Q: The target is acylphosphatase from Desulfovibrionaceae: MLSYTCVVEGKVTGGNFQSWVQSTAQLLGLKGWVRNVADRKAEILLQGDAAKFTAFREHLLAEAPIVDRGEITCNTIEYDKVFDVFEIRG
The starting design is an 87-residue minibinder: MSARARRLLRRAQRKFRRFLRLRRRNGNPVPGAKLHVIMDDDNPIYSYPQEGLQGLTAEEEEALREFQRDFEEFKREYRRERAAAAQ

The two are predicted to dock like this:
């Protein structure tokens, strides 16, 4: 099983960004979490197979509810914890 | 996070910036490159854009390896501190 991160720049607060991320990950069968670390920065951790992650990234780039979107940076990573759900961490 | 862990992270961050300076000096700047450090409980990870990192010179490769080694040292120290605090 592979793990991925996405770092999202843009206005991620004040709207439904985190719930959108959670819903999209759940629909695609991805586990992990999303966290807003600043008004204009969020961190997403995802676990699942590569096809599901690729689909998630395409939705994120095309549809995520981000005002004044900046860069979105995604990477495959090694991760030693396994998640059973996709949760919002703040 | 302890002062020691912070010093190790800053050292790793300086090594990444050195790598970016070498890329610029060699005519291959990495536009928009930022080092993101993601702190998930006791498992720090790093992230940066992979696009545009073709054709690294040997010096650039070594600079990136130095960053990776320093980040691993930071990660080990941070995990050690978190494990101790959880007792």
């Amino acid at each position: 099983m592979l793990s991925y991160t996405c770092v999202v720049e843009g206005k991620v607060t004040g709207g439904n960004f985190q719930s959108w991320v959670q819903s999209t990950a759940q629909l695609l069968g991805l586990k992990g979490w999303v966290r807003n670390v600043a008004d204009r920065k969020a961190e997403i951790l995802l676990q699942g197979d590569a096809a599901k992650f690729t689909a998630f990234r395409e939705h994120l780039l095309a549809e995520a509810p981000i005002v004044d979107r900046g860069e979105i940076t995604c990477n495959t990573i090694e991760y030693d914890k396994v998640f059973d759900v996709f949760e919002i961490r703040g | 996070m302890s002062a020691r862990a912070r010093r190790l992270l800053r050292r790793a961050q300086r090594k990444f910036r050195r790598f970016l300076r070498l890329r610029r000096r060699n005519g291959n700047p990495v536009p928009g490159a930022k080092l993101h450090v993601i702190m998930d409980d006791d498992n720090p990870i790093y992230s940066y854009p992979q696009e545009g990192l073709q054709g690294l010179t040997a010096e650039e490769e070594e600079a990136l390896r130095e960053f990776q080694r320093d980040f691993e040292e930071f990660k080990r120290e941070y995990r050690r501190e978190r494990a101790a605090a959880a007792q």
How does it sit?

A: Every structure and binding outcome here is computed from modelled complexes, not measured. Two binder strands lie against the target's sheet. On the first, His36 and Ile38 cover a patch around target Val7, while Asp40 meets target Trp33, Tyr79 and Arg89. On the second, Asn43 and Ile45 rest against target Tyr79, and Ser47 hydrogen-bonds to target Asn75. Each round alters the best binder so far, the template.

Q: Is the p.Ile38Lys variant a weaker or stronger partner?

A: Weaker, the prediction says. Ile38 nestles among target Thr5, Val7, Trp33 and Glu43, whereas the variant has no reliable placement. A charged lysine probably suits this partly hydrophobic patch poorly, even with a glutamate nearby.

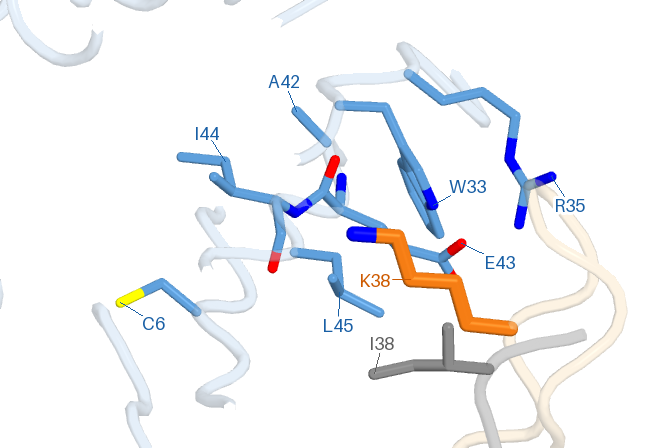
The p.Ile38Lys variant overlaid on the template's pose near target Trp33 and Glu43, with the old side chain gray, the new one orange and target residues blue. Throughout, dashed lines are the polar contacts of just the one model drawn; some don't hold up in repeat predictions, and the text doesn't count them.

Q: How does p.Lys34His compare with the template?

A: Its predicted affinity probably falls short. Lys34, in a binder loop, forms a salt bridge with target Glu9. Shorter, mostly neutral histidine may be unable to replace it, though the variant's pose is uncertain.

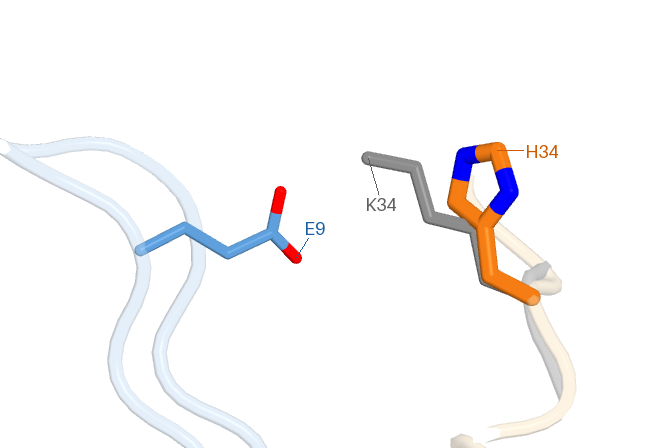
The p.Lys34His substitution beside target Glu9.

Q: Does the binder attach better after p.His36Trp/p.Ile38Gln/p.Asn43Met/p.Tyr48Leu?

A: No, it is predicted to attach less well, with no dependable pose. Both binder residues covering target Val7 change, position 36 becoming bulkier and 38 polar, and methionine lacks the amide of Asn43, which hydrogen-bonds to target Asp80. No single substitution can be blamed.

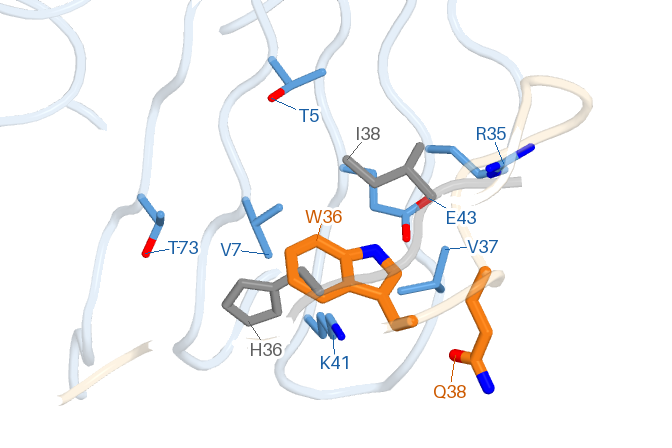
The p.His36Trp/p.Ile38Gln substitutions overlaid on the template's pose near target Val7, Glu43 and Thr73.

Q: How does p.Lys34Leu/p.Asp40Thr/p.Tyr48Phe/p.Gln50Ala look for binding?

A: Poor; modelled binding deteriorates. The binder gives up two charges that pair with target Glu9 and Arg89, and two loop residues beside target Asn75 change too. Losing the salt bridges is a plausible cause, but the new contacts cannot be established.

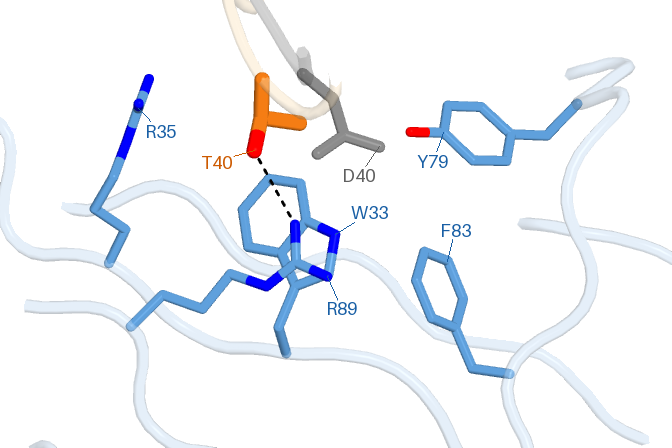
The p.Asp40Thr substitution near target Trp33, Tyr79 and Arg89.

Q: True or false: relative to the template, p.Val37Tyr would favor binding.

A: False; it is expected to disfavor binding. Val37, on the binder's first strand, only grazes target Glu43, and the variant finds no convincing pose. The contacts do not explain this loss.

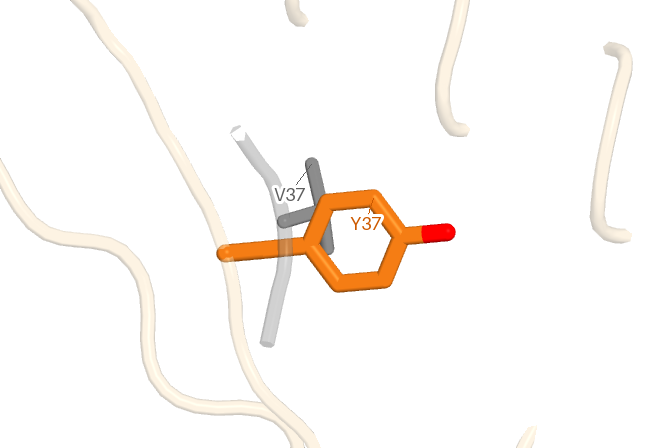
The p.Val37Tyr substitution, with no target residue close enough to draw.

Q: Would p.Pro49Thr help or hurt the interaction?

A: Neither, really, as modelled, so the template stays. The loop proline leans on target Thr73, while threonine only brushes it, suggesting that this contact contributes little.

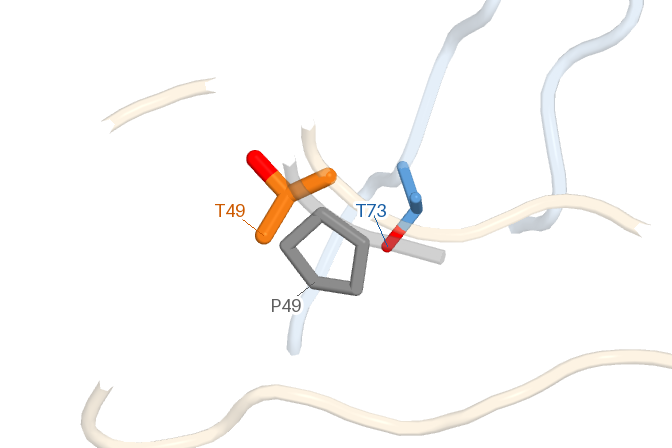
The p.Pro49Thr substitution beside target Thr73.

Q: Is p.Lys34Tyr/p.His36Arg/p.Asn43Glu/p.Ser47Asn a weaker or stronger partner?

A: Weaker, it appears from the prediction. In the template these positions reach target Glu9, Val7, Tyr79 and Asn75, respectively. The variant removes a bridging lysine and puts a long, charged arginine at a packing position, but without a trustworthy pose the cause stays open.

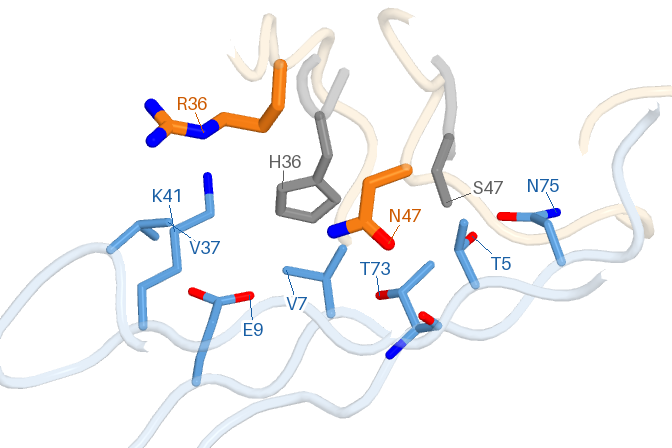
The p.His36Arg/p.Ser47Asn substitutions overlaid on the template's pose near target Val7, Thr73 and Asn75.

Q: How does p.Gln68Glu compare with the template in affinity?

A: It far outperforms it in the prediction and becomes the new template. Position 68, on the binder's second helix, has no lasting target contact before or after. Elsewhere, binder Gln50 gains a hydrogen bond to target Asn75. The added negative charge might steady this arginine-rich binder, but the contacts hardly explain so large a gain.

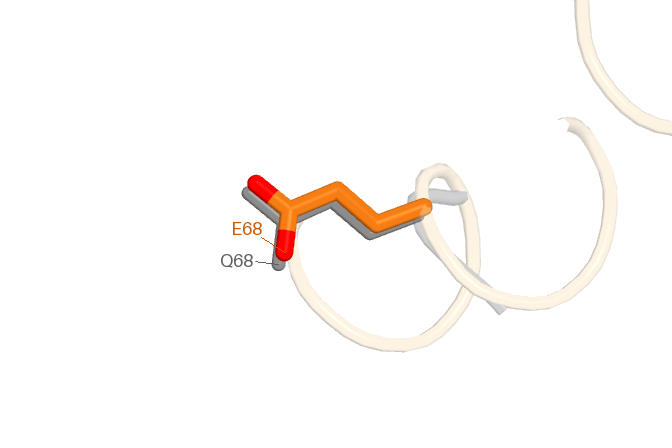
The p.Gln68Glu substitution, with no target residue near enough to show.

Q: After p.Asn43Asp/p.Tyr46Pro/p.Gln50Arg/p.Asp70Ala, does the binder attach better?

A: Yes, it is predicted to, and all four carry forward. Asp43 keeps the hydrogen bond and packing with target Tyr79. Pro46 now skims target Ile77, Arg50 trades the bond to target Asn75 for light contact with target Thr76 through Glu78, and position 70 stays off the interface.

Other pairings shift. Binder Lys34 switches from target Glu9 to Glu71, and binder Asp41 from target Lys81 to Arg89. Binder Ser47 gains a hydrogen bond to target Thr5, while binder His36 loses one to target Lys41. The credit belongs to the set.

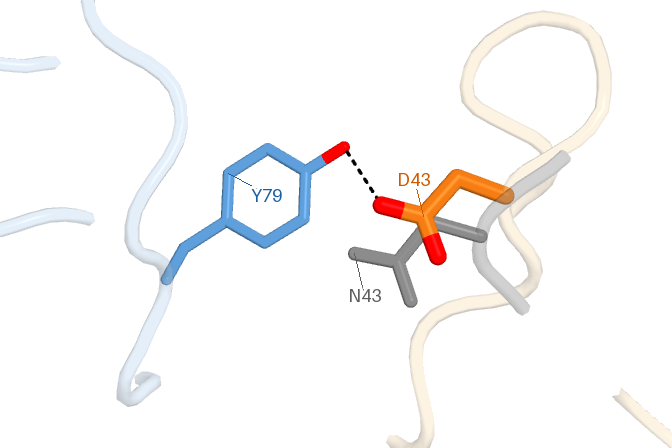
The p.Asn43Asp substitution beside target Tyr79.

Q: How does p.Lys34Pro look for binding?

A: Poor; computed binding declines. The salt bridge to target Glu71 disappears, and proline makes no stable contact in its place. Binder Pro49 gains packing against target Asn75, apparently too little to compensate.

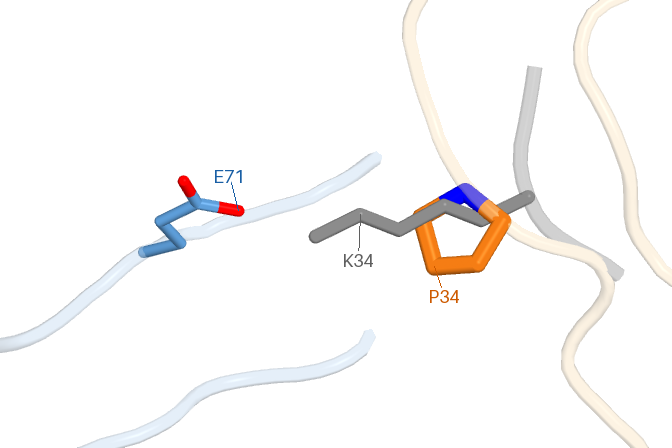
The p.Lys34Pro substitution beside target Glu71.

Q: True or false: p.Asp40Ile would favor binding.

A: False; it is predicted to disfavor binding strongly. Asp40 hydrogen-bonds to target Trp33 and Tyr79 and forms salt bridges with target Lys81 and Arg89. Isoleucine still touches both rings and adds target Leu45, but makes none of those polar bonds. Binder Ile38 also loses some packing and binder Asp43 its hydrogen bond, though binder Asp41 picks up target Lys81. Despite its aromatic walls, this site seems to want a carboxylate.

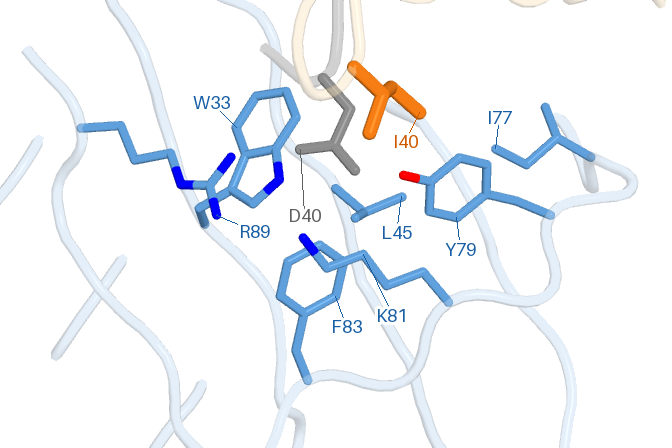
The p.Asp40Ile substitution among target Trp33, Leu45, Tyr79, Lys81 and Arg89.

Q: Would p.Ile38Gln/p.Asp40Ser/p.Asp43Ala/p.Ser47Asp help or hurt?

A: Hurt, and badly, in the prediction. The set replaces the hydrophobic residue over target Val7, both carboxylates at target Tyr79 and the hydroxyl at target Thr5 and Asn75. No credible pose remains, and the individual costs cannot be separated.

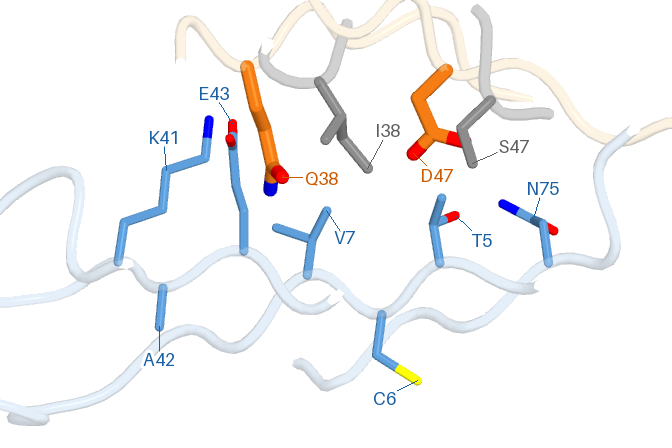
The p.Ile38Gln/p.Ser47Asp substitutions overlaid on the template's pose near target Thr5, Val7, Glu43 and Asn75.

Q: Is the p.Lys34Tyr variant a weaker or stronger partner?

A: Weaker, as modelled. Tyrosine loses the bridge to target Glu71 and finds no lasting partner for its ring. Together with histidine and proline, it suggests that positive charge is useful here.

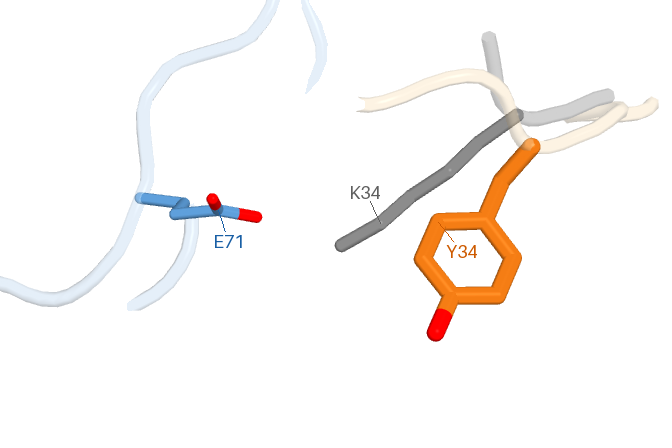
The p.Lys34Tyr substitution beside target Glu71.

Q: How does p.His36Arg/p.Met39Asp/p.Tyr48Arg/p.Glu68Gln compare with the template?

A: Its predicted affinity falls far short. In the template, His36 lies against target Val7 and Thr73, the Met39 backbone bonds to target Arg35, and Tyr48 grazes target Asn75 and Thr76. The variant cannot be placed reliably. Undoing the favorable p.Gln68Glu may contribute, as may aspartate's low strand propensity.

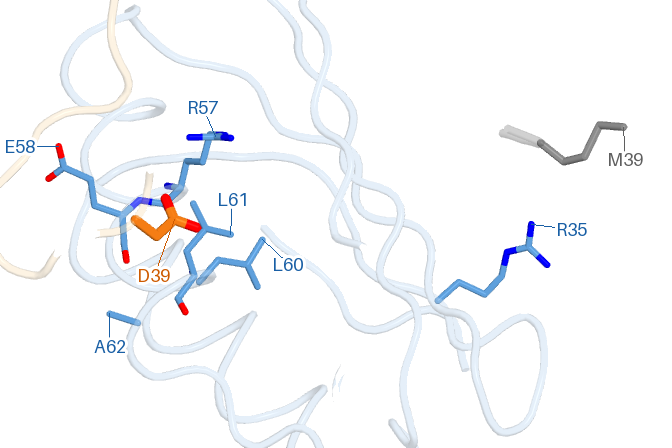
The p.Met39Asp substitution overlaid on the template's pose, with target residues including Arg35.

Q: Does the binder attach better after p.Ser47Asp?

A: No, it is predicted to attach far less well. Aspartate keeps the hydrogen bonds to target Thr5 and Asn75 and even presses against that threonine. However, binder Ile38 loses contact with target Val7, and binder Asp41 its bridge to target Arg89. A likely reason is that stripping water from a carboxylate costs more than these neutral partners repay.

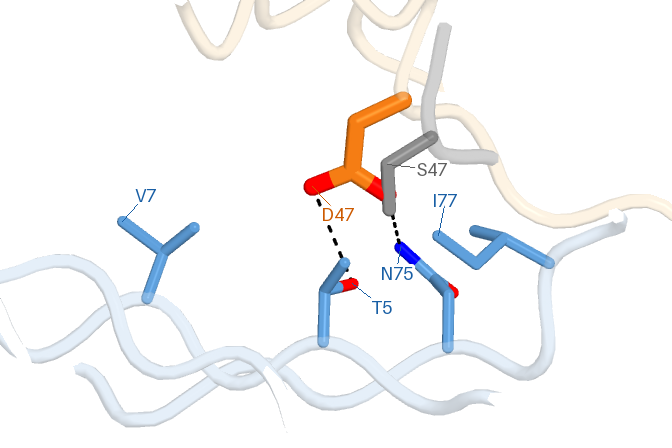
The p.Ser47Asp substitution among target Thr5, Val7, Asn75 and Ile77.

Q: How does p.Gly52Leu look for binding?

A: Promising: predicted binding improves, and this becomes the template. Neither residue at this loop position holds a target contact, but nearby binder Arg50 now lies against target Thr76 and forms a salt bridge with target Glu78. Replacing flexible glycine may settle the loop in a useful shape.

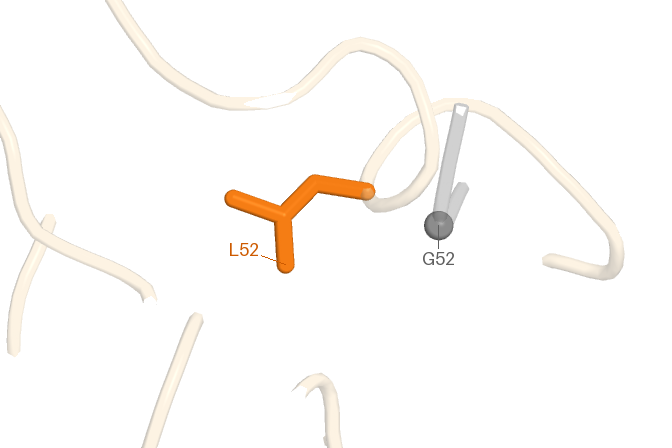
The p.Gly52Leu substitution, with no target residue within drawing distance.

Q: True or false: p.Asp40Leu/p.Asp43Glu/p.Tyr48Thr/p.Arg50Gln would favor binding.

A: False; computed binding is far worse, with no reliable pose. Leucine cannot supply the polar bonds of binder Asp40, and glutamine cannot keep the salt bridge to target Glu78. The result echoes p.Asp40Ile, although any of the four may contribute.

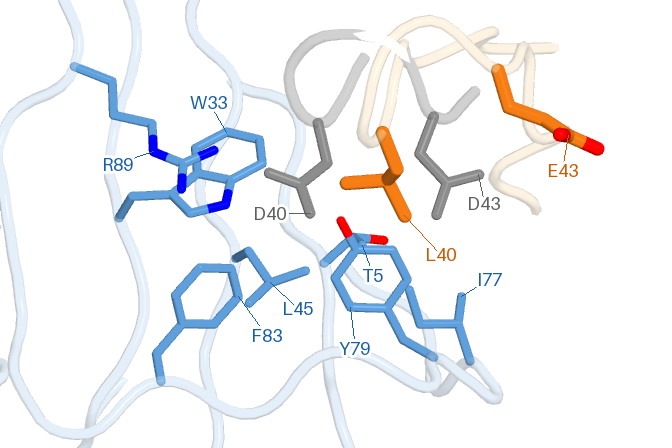
The p.Asp40Leu/p.Asp43Glu substitutions near target Trp33, Tyr79 and Arg89.

Q: Which design comes out best overall?

A: The one carrying p.Asn43Asp/p.Tyr46Pro/p.Gln50Arg/p.Gly52Leu/p.Gln68Glu/p.Asp70Ala, which is predicted to bind far better than the start, with a confidently modelled interface.
Its sequence is: MSARARRLLRRAQRKFRRFLRLRRRNGNPVPGAKLHVIMDDDDPIPSYPRELLQGLTAEEEEALREFERAFEEFKREYRRERAAAAQ

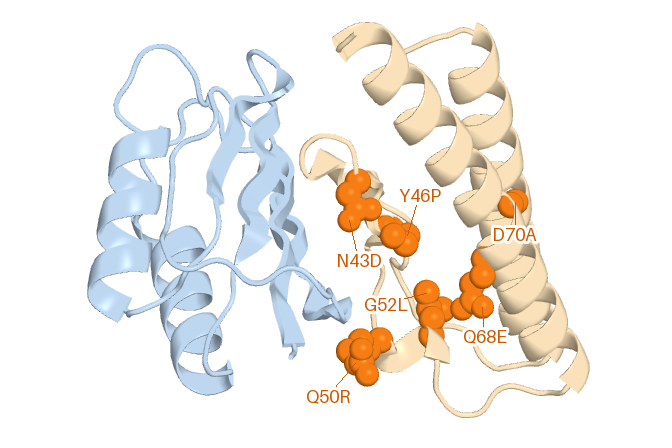
The final complex, with the target pale blue, the binder pale orange and side chains that differ from the start as orange spheres.

Q: What does this target want from a binder?

A: The predictions favor two strands that match the target's sheet patch by patch. The clearest preferences are aspartate at binder position 40, engaging target Trp33, Tyr79, Lys81 and Arg89, and a small, neutral serine at 47 for target Thr5 and Asn75. Hydrophobic Ile38 supplies packing, alongside binder His36 and Ile45, though those two are never varied alone.

Around that core, the favored design places Asp41 and Asp43 near the target's basic residues and Arg50 opposite target Glu78. Lysine is also preferred at binder position 34, although its salt bridge is absent from the final model. Binder Glu68 and Leu52 appear to help indirectly, so positions outside the interface deserve attention.

The predictions argue against a hydrophobic replacement at 40, positive charge at 38, negative charge at 47 and a bulky ring at 37.